# Minibinder edits against a DUF5615 family PIN-like protein

The target is a DUF5615 family PIN-like protein from an Actinomycetes bacterium, and the binder is a 68-residue minibinder.

Target sequence: MRRRSALRLLLDANLSSRRIGSPLRERGQDLRVIADERAYEGLADELLIELASTDNRILITRSSRHFAPICRTWAEAGREHAGVILIWMLSHRQFGEIVQGVERWLDATSDPAGWRGIVVSI

Starting binder sequence: MTLAEMLRALPELPEAERDELGDIHIYVDKETGMGVVAFPKPGEPITSQEQVEAAARRFADALLARLQ

The predicted pose of the binder on its target:
Amino acid sequence: MRRRSALRLLLDANLSSRRIGSPLRERGQDLRVIADERAYEGLADELLIELASTDNRILITRSSRHFAPICRTWAEAGREHAGVILIWMLSHRQFGEIVQGVERWLDATSDPAGWRGIVVSI
Amino acid sequence: MTLAEMLRALPELPEAERDELGDIHIYVDKETGMGVVAFPKPGEPITSQEQVEAAARRFADALLARLQ
């Protein structure tokens, strides 16, 4: 049985649903795409990580300079999110490299427990 | 690649990012582009390397297990 369903992902609204979201889903990832959810249009970044954490989803975002300090605040408060992947080195238009980088991190730590409070970059 | 090799390859870019982001450090393996983000605890005598090593060790162990 393919074991991709143990990890759950959330894609920030400023990442392409078609160029990043669809390829990840085609590879079997359980992916929530905030850009497709009208109820969360304009959701503040502080609330987005709360949503991702409550839904036990690893947050993938290119708003890395804003999210990194938010993640710092969680760490200082002793709070653990479900994991965060910051797009830091790659351009947001390097769609294939982003998909591959996300998959690399998921393969490196395929257990949700191993993702608790972990922040990585691509 | 071993964890030690990955840590030795991390760039020194964190100092510029530290100035804007406080004590937020990003260590990137140049061969893979994979990075680890560390948040050293404020007010403790810090080797930020220990937090980076702990996080990187957890991820590197998972990666090495895949490579066998």
């Amino acid at each position: 049985m393919r074991r991709r369903s143990a990890l759950r992902l959330l894609l920030d609204a400023n990442l392409s649903s078609r160029r990043i979201g669809s390829p990840l889903r085609e590879r079997g990832q359980d992916l929530r795409v905030i850009a497709d959810e009208r109820a969360y249009e304009g959701l503040a970044d502080e609330l987005l990580i709360e949503l991702a954490s409550t839904d036990n989803r690893i947050l993938i975002t290119r708003s890395s300079r804003h999210f990194a300090p938010i993640c710092r605040t969680w760490a200082e408060a002793g709070r653990e999110h479900a994991g965060v992947i910051l797009i830091w080195m790659l351009s947001h238009r390097q769609f294939g490299e982003i998909v591959q980088g996300v998959e690399r991190w998921l393969d490196a730590t395929s257990d949700p427990a191993g993702w608790r409070g972990i922040v990585v970059s691509i | 690649m071993t964890l030690a090799e990955m840590l030795r390859a991390l760039p020194e870019l964190p100092e510029a990012e530290r100035d804007e982001l406080g004590d937020i450090h990003i260590y990137v393996d140049k061969e893979t582009g994979m990075g680890v983000v560390a948040f050293p605890k404020p007010g403790e005598p810090i080797t930020s390397q220990e937090q980076v090593e702990a996080a990187a060790r957890r991820f590197a162990d998972a990666l090495l297990a895949r490579l066998q």

The structures and binding effects described here all come from structure-based prediction, and none was measured.

## G35R and R58G

This variant changed G35 in the binder's third strand to arginine and R58 in its second helix to glycine. The starting design, which was the first working design, had no modelled pose that could be trusted, so the old contacts of both residues were unknown. The pair is predicted to be harmful, and the working design stayed as it was. The new pose was no more reliable. Glycine tends to loosen a helix, which may have contributed.

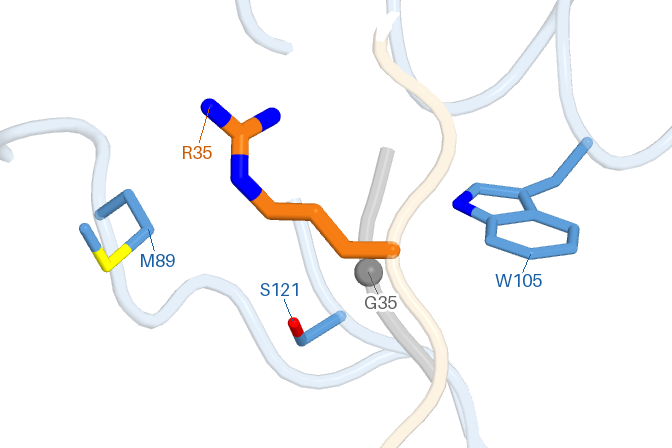
G35R in close-up, with the old side chain gray, the new one orange and target residues M89, W105 and S121 blue. Throughout, dashed lines are the polar contacts of just the one model drawn; the text goes by what most predictions agree on, which may be fewer bonds.

## I26V and F39R

I26 sits in the binder's second strand and F39 in the loop after the third. They became valine and arginine. With the pose still uncertain, neither could be tied to a target residue beforehand. Together the edits are predicted to be harmful and were dropped. No dependable contacts appeared. I26V is a small trim, while F39R swaps an aromatic ring for a charge, perhaps the greater disturbance.

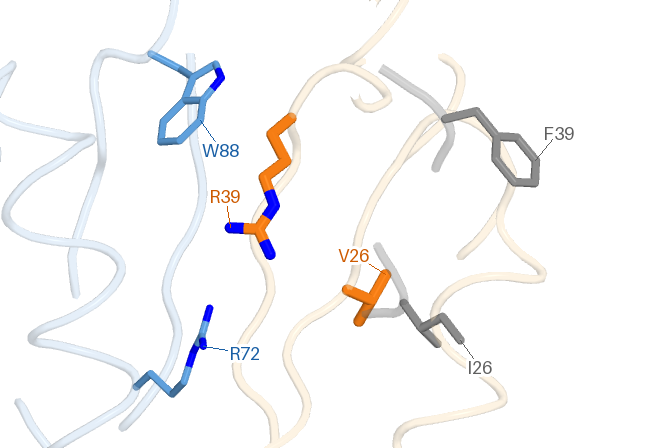
F39R and I26V, with the old binder laid onto the new pose near target residues R72 and W88.

## E20D, G35A and P42Q

Two loop residues and one strand residue changed here: E20 to aspartate, P42 to glutamine, and G35 in strand 3 to alanine. What the originals touched was again unclear. The prediction for this variant is harmful, so the working design was kept. All three edits are modest in size, E20D even keeps its charge, and without a reliable pose nothing explains the loss.

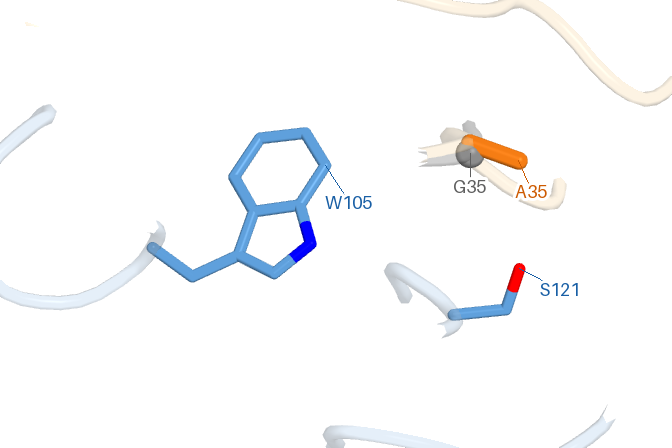
G35A in close-up, with target residues W105 and S121.

## D23V, I26V and G35F

D23 and I26, both in strand 2, became valine, and G35 in strand 3 became phenylalanine. The working design still offered no firm contacts for any of them. This combination, too, is predicted to be harmful and was not carried forward. The new pose was equally unsure. D23V removes a negative charge, a possible cost against a target with several arginines, but the edits were not separated.

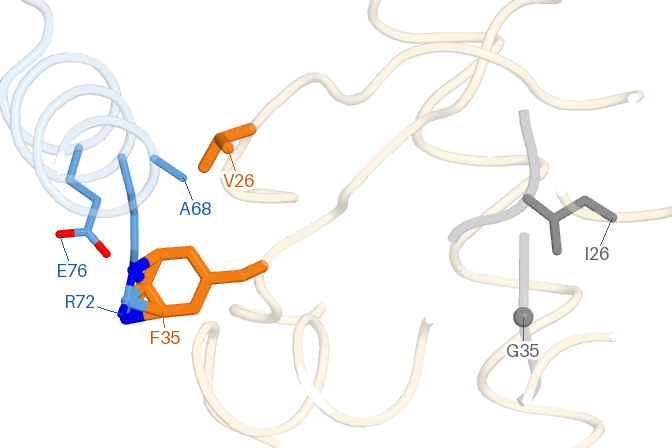
G35F and I26V, with the old binder laid onto the new pose near target residues A68, R72 and E76.

## M34R, A62S and R66Q

M34 in strand 3 became arginine, while A62 and R66 in helix 2 became serine and glutamine. Their earlier contacts could not be read from the model. The variant is predicted to be harmful, leaving the working design unchanged. Nothing in the new model could be relied on either. M34R puts a charge where a greasy side chain had been, and R66Q removes one; either might have hurt.

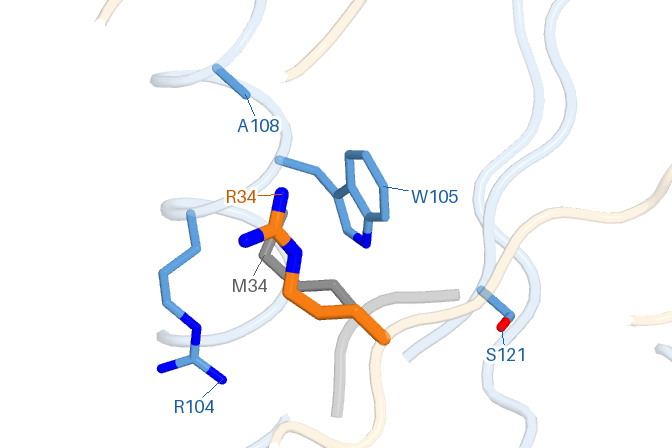
M34R in close-up, with target residues R104, W105, A108 and S121.

## E20S, P40K and R58M

The edits were E20 to serine and P40 to lysine, both in loops, and R58 to methionine in helix 2. None of the three had a known partner on the target. Taken together they are predicted to be harmful, and the working design did not change. The pose remained doubtful. Two of the edits, E20S and R58M, erase a charge, which may matter for folding or binding.

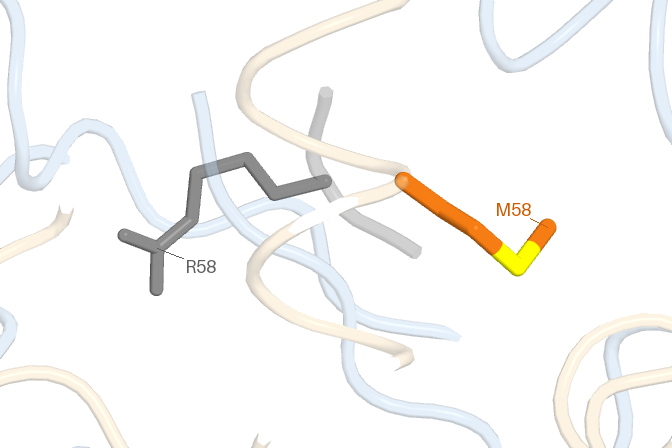
R58M, with the old binder laid onto the new pose and no target residue close enough to be drawn.

## F39L and R58V

F39, in the loop after strand 3, became leucine, and R58 in helix 2 became valine. As before, the old contacts were undefined. The model expects this variant to be harmful, so both edits were discarded. No solid contacts replaced them. Leucine keeps F39's greasy character but not its ring, so the aromatic surface may count, although R58V could equally be responsible.

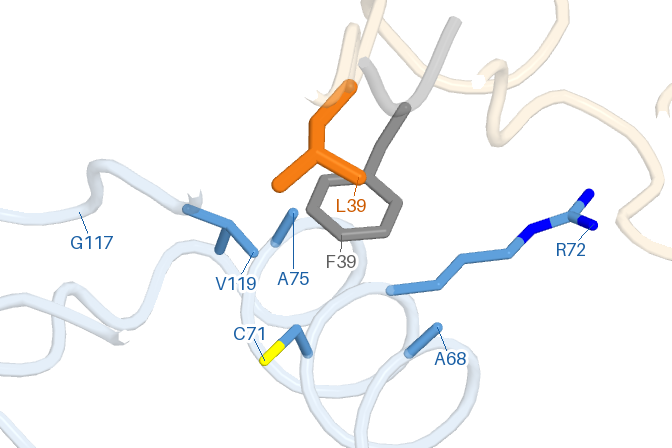
F39L in close-up, with target residues A68, C71, R72, A75, G117 and V119.

## D23S and R66L

D23 in strand 2 was changed to serine and R66 in helix 2 to leucine. The working design's pose was too uncertain to say what either touched. The outcome is predicted to be harmful, and the original residues stayed. The new pose was no clearer. Each edit removes a charge, a plausible but unproven cause.

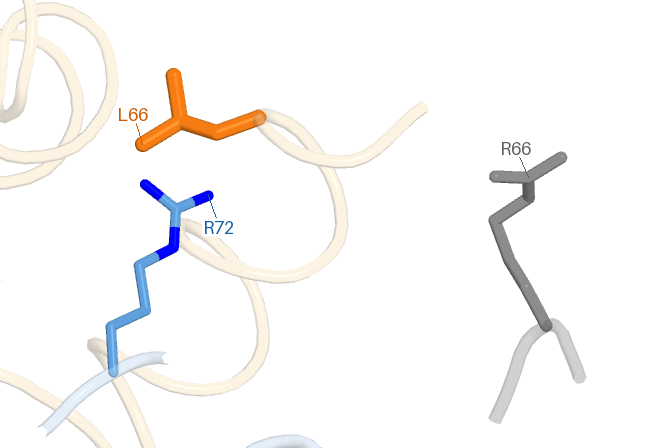
R66L, with the old binder laid onto the new pose near target residue R72.

## G35T, V37E and R66K

G35 and V37, both in strand 3, became threonine and glutamate, and R66 in helix 2 became lysine. No prior contacts could be assigned. This variant is predicted to be harmful and was set aside, again without a reliable pose. R66K keeps the positive charge, so V37E, which puts a negative charge in place of a greasy side chain, looks the likelier problem, though that is only an inference.

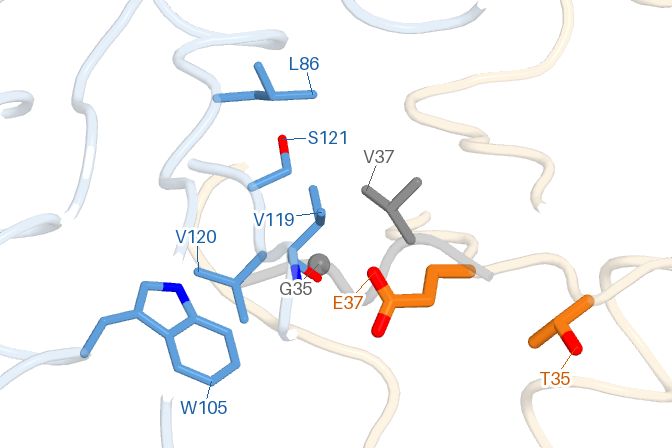
V37E and G35T in close-up, with target residues L86, W105, V119, V120 and S121.

## I26T, V28I and V36K

Three strand residues changed: I26 to threonine and V28 to isoleucine in strand 2, and V36 to lysine in strand 3. Their partners on the target, if any, were not known. The set is predicted to be harmful, so the working design was retained. Contacts remained unresolved. V28I is conservative, whereas I26T and V36K both make greasy positions more polar, which may have weakened the fold or the interface.

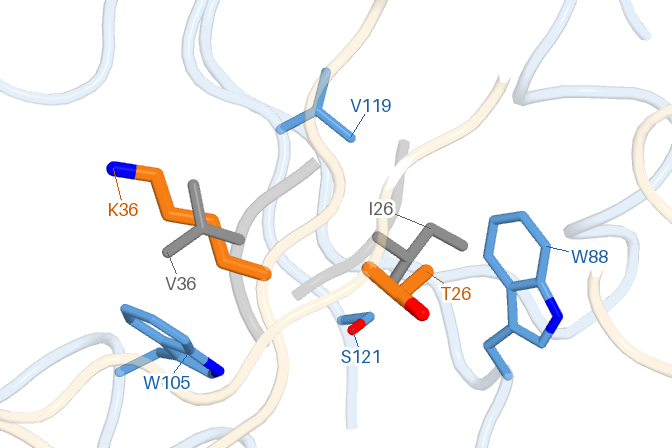
V36K and I26T in close-up, with target residues W88, W105, V119 and S121.

## P40E and A62H

P40, in the loop after strand 3, became glutamate, and A62 in helix 2 became histidine. Neither original residue had a contact that could be trusted. The two edits are predicted to be harmful as a pair and were not kept. The new model gave no firm contacts, so the reason stays open.

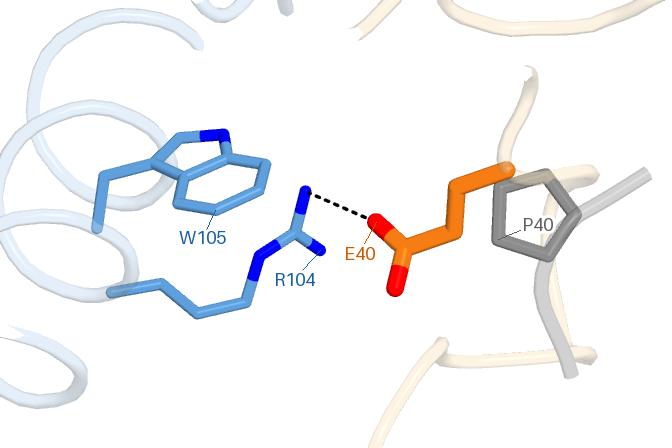
P40E, with the old binder laid onto the new pose near target residues R104 and W105.

## E17A, I24Q and I26V

E17 in strand 1 became alanine, and I24 and I26 in strand 2 became glutamine and valine. The old contacts were once more unreadable. This variant is predicted to be harmful, and the working design stood. No dependable pose emerged. E17A gives up a charge and I24Q a greasy side chain, and either could have contributed.

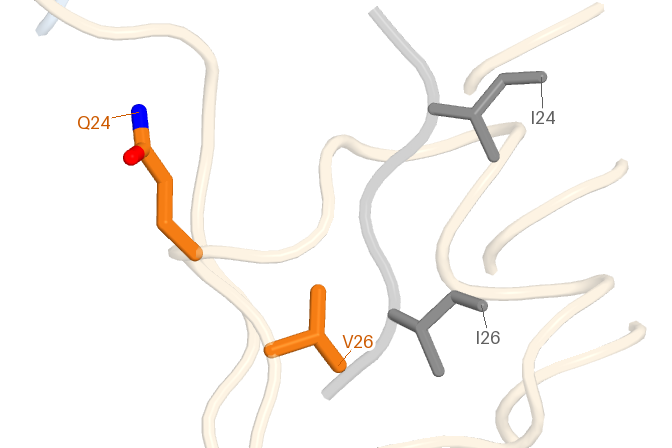
I24Q and I26V, with the old binder laid onto the new pose and no target residue close enough to be drawn.

## V28P, P42R and R66P

V28 in strand 2 and R66 in helix 2 both became proline, and loop residue P42 became arginine. The working design gave no clear view of what they touched. The combination is predicted to be roughly harmless, but it brought no gain and was not adopted. Proline usually disrupts strands and helices, so the flat result is surprising; with no trusted pose before or after, there may have been little to lose.

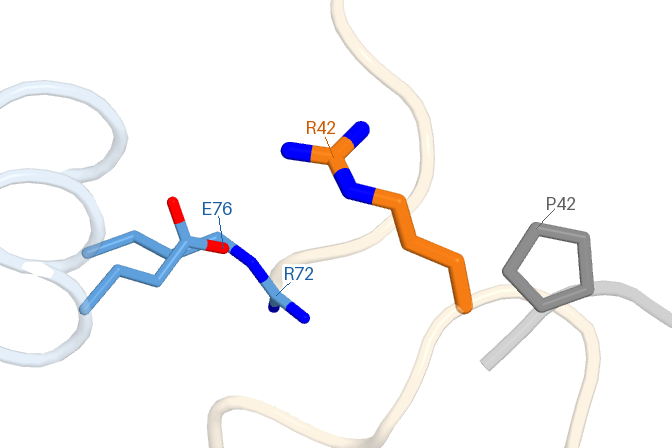
P42R, with the old binder laid onto the new pose near target residues R72 and E76.

## L21N and A62E

L21, in the loop before strand 2, became asparagine, and A62 in helix 2 became glutamate. The old residues' contacts were unknown. This variant is predicted to be hugely helpful and became the new working design. N21 now lightly contacted target residues R65, A68, P69 and R72, while E62 had no lasting contact with the target. A polar side chain may suit this partly charged patch, but the edits were not tested apart.

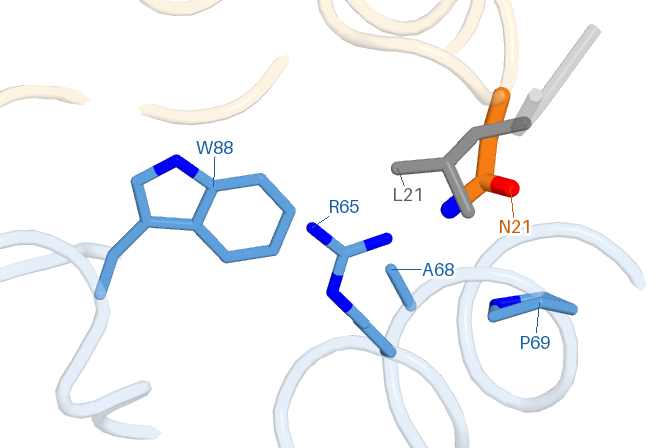
L21N in close-up, with target residues R65, A68, P69 and W88.

## N21L, D29N and E53Q

This variant returned N21 to leucine, and changed D29 in strand 2 to asparagine and E53 in helix 2 to glutamine. In the working design N21 made its light contacts with R65, A68, P69 and R72, D29 formed a salt bridge with target R104, and E53 touched nothing steadily. The prediction is severely harmful, so the edits were rejected.

L21 packed against P69 and W88, and binder I24 gained packing on A68, P69 and R72. Against that, the D29 salt bridge disappeared, as did the packing of H25 on W88 and V28 on W105. Neutral asparagine cannot form a salt bridge, which probably cost something, but N21L may share the blame.

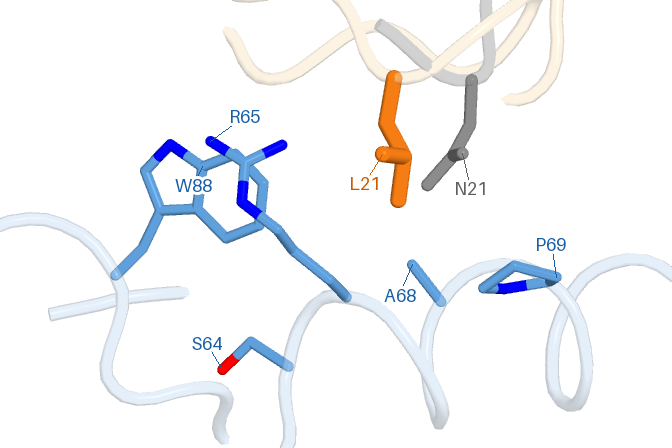
N21L in close-up, with target residues S64, R65, A68, P69 and W88.

## Y27V, G35H and E53Q

Y27 in strand 2 became valine, G35 in strand 3 became histidine, and E53 in helix 2 became glutamine. Y27 had brushed target M89, G35 had hydrogen-bonded through its backbone to S121, and E53 had no steady contact. The trio is predicted to be helpful, and all three edits were carried forward.

V27 lost the touch on M89, and Q53 still met nothing. H35 kept the backbone-to-backbone bond with S121 and added packing on W88 and S121. Its aromatic ring offers a surface that glycine lacks, a likely but not isolated source of the gain.

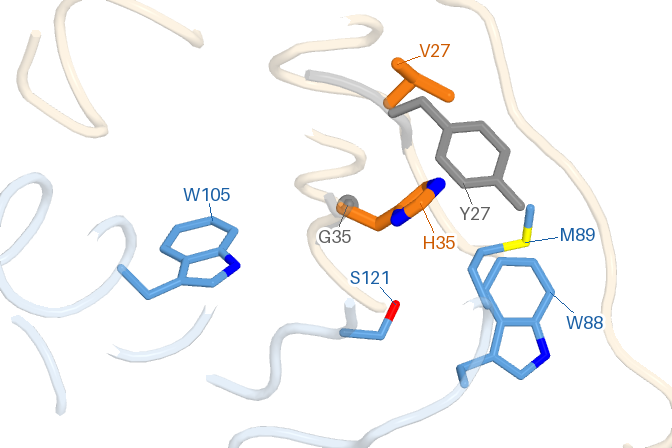
G35H and Y27V in close-up, with target residues W88, M89, W105 and S121.

## H35V and L63A

H35 in strand 3 became valine and L63 in helix 2 became alanine. H35 had packed on target W88 and S121 while pairing with S121 through the backbone, and L63 had packed on I118. Together these edits are predicted to be gravely harmful, and the working design was kept. The modelled pose could no longer be trusted, so no new contacts can be named. Valine has no aromatic ring and alanine is smaller than leucine, so both may have reduced packing.

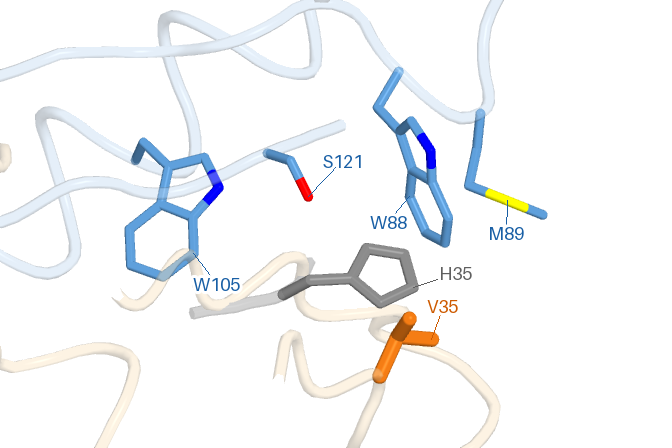
H35V, with the variant laid onto the earlier design's pose near target residues W88, M89, W105 and S121.

## G33I and R66K

G33 in strand 3 became isoleucine and R66 in helix 2 became lysine. G33 had only grazed target S121 and I122, while R66's side chain had hydrogen-bonded to the backbone of R116. The variant is predicted to be harmless, with no real gain, and was not carried forward. I33 packed on M89 and I122, and K66 kept the bond to R116 while adding a salt bridge with E80. The contacts do not show why these additions brought no benefit.

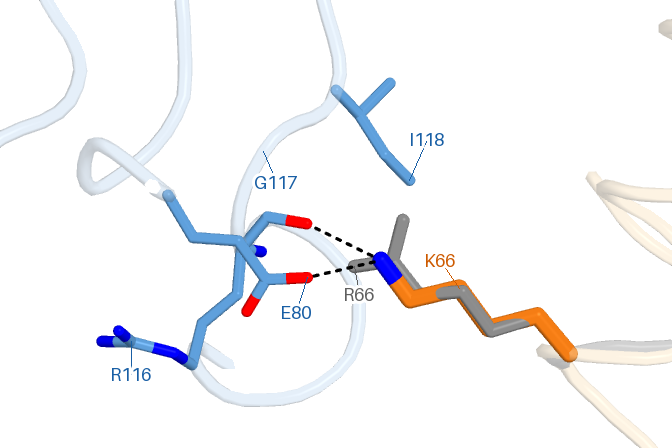
R66K in close-up, with target residues E80, R116, G117 and I118.

## D19N and H25F

D19 in strand 1 became asparagine and H25 in strand 2 became phenylalanine. D19 had packed on target W88, as had H25, which also hydrogen-bonded to S121. This pair is predicted to be about harmless, and the working design was left alone. F25 packed on W88 and S121 but lost the hydrogen bond, N19 kept only a slight touch on W88, and the packing of E17 on W88 and of H35 on W88 and S121 disappeared. Phenylalanine's greasy ring may have offset these losses.

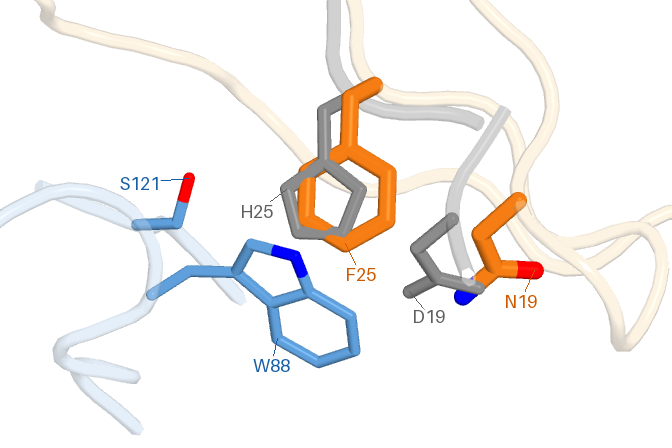
H25F and D19N in close-up, with target residues W88 and S121.

## The final design

The best design overall carried L21N, Y27V, G35H, E53Q and A62E, and is predicted to bind far better than the start.

Final binder sequence: MTLAEMLRALPELPEAERDENGDIHIVVDKETGMHVVAFPKPGEPITSQEQVQAAARRFADELLARLQ

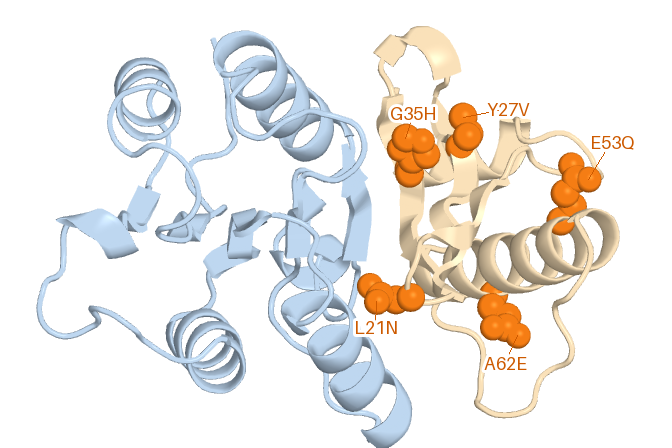
The whole final complex, with the target pale blue, the binder pale orange and the side chains that differ from the start as orange spheres.

## What this target wants from a binder

The predictions favor a strand-led interface. Binder H35 and V37 pair through their backbones with target S121 and V119, and L3 does the same with A108.

Around target W88, the final design places E17, D19, H25 and H35. An aromatic side chain looks useful at 35 and workable at 25, where phenylalanine was tolerated alongside D19N. Other residues at 35 appeared only in losing combinations, most of them before any pose was reliable, so histidine's advantage is likely rather than proven.

Greasy side chains suit the positions facing W105: L3, V28, M34 and V36. F39 packs on C71, R72, A75 and V119, and L63 on I118. Variants that put charge at 34, 36, 37 or 39, or trimmed L63, all fared worse, though always with other edits.

Acidic side chains suit the target's arginines: E20 bridges R65 and D23 bridges R72. D29 bridged R104 in an earlier working design, though not in the final modelled contacts. Removing these charges is best avoided, with the same caveat about combined edits. At 21, asparagine is favored over leucine. At 66, a long positive side chain can reach the backbone of R116; lysine did so as well as arginine, without improving the prediction.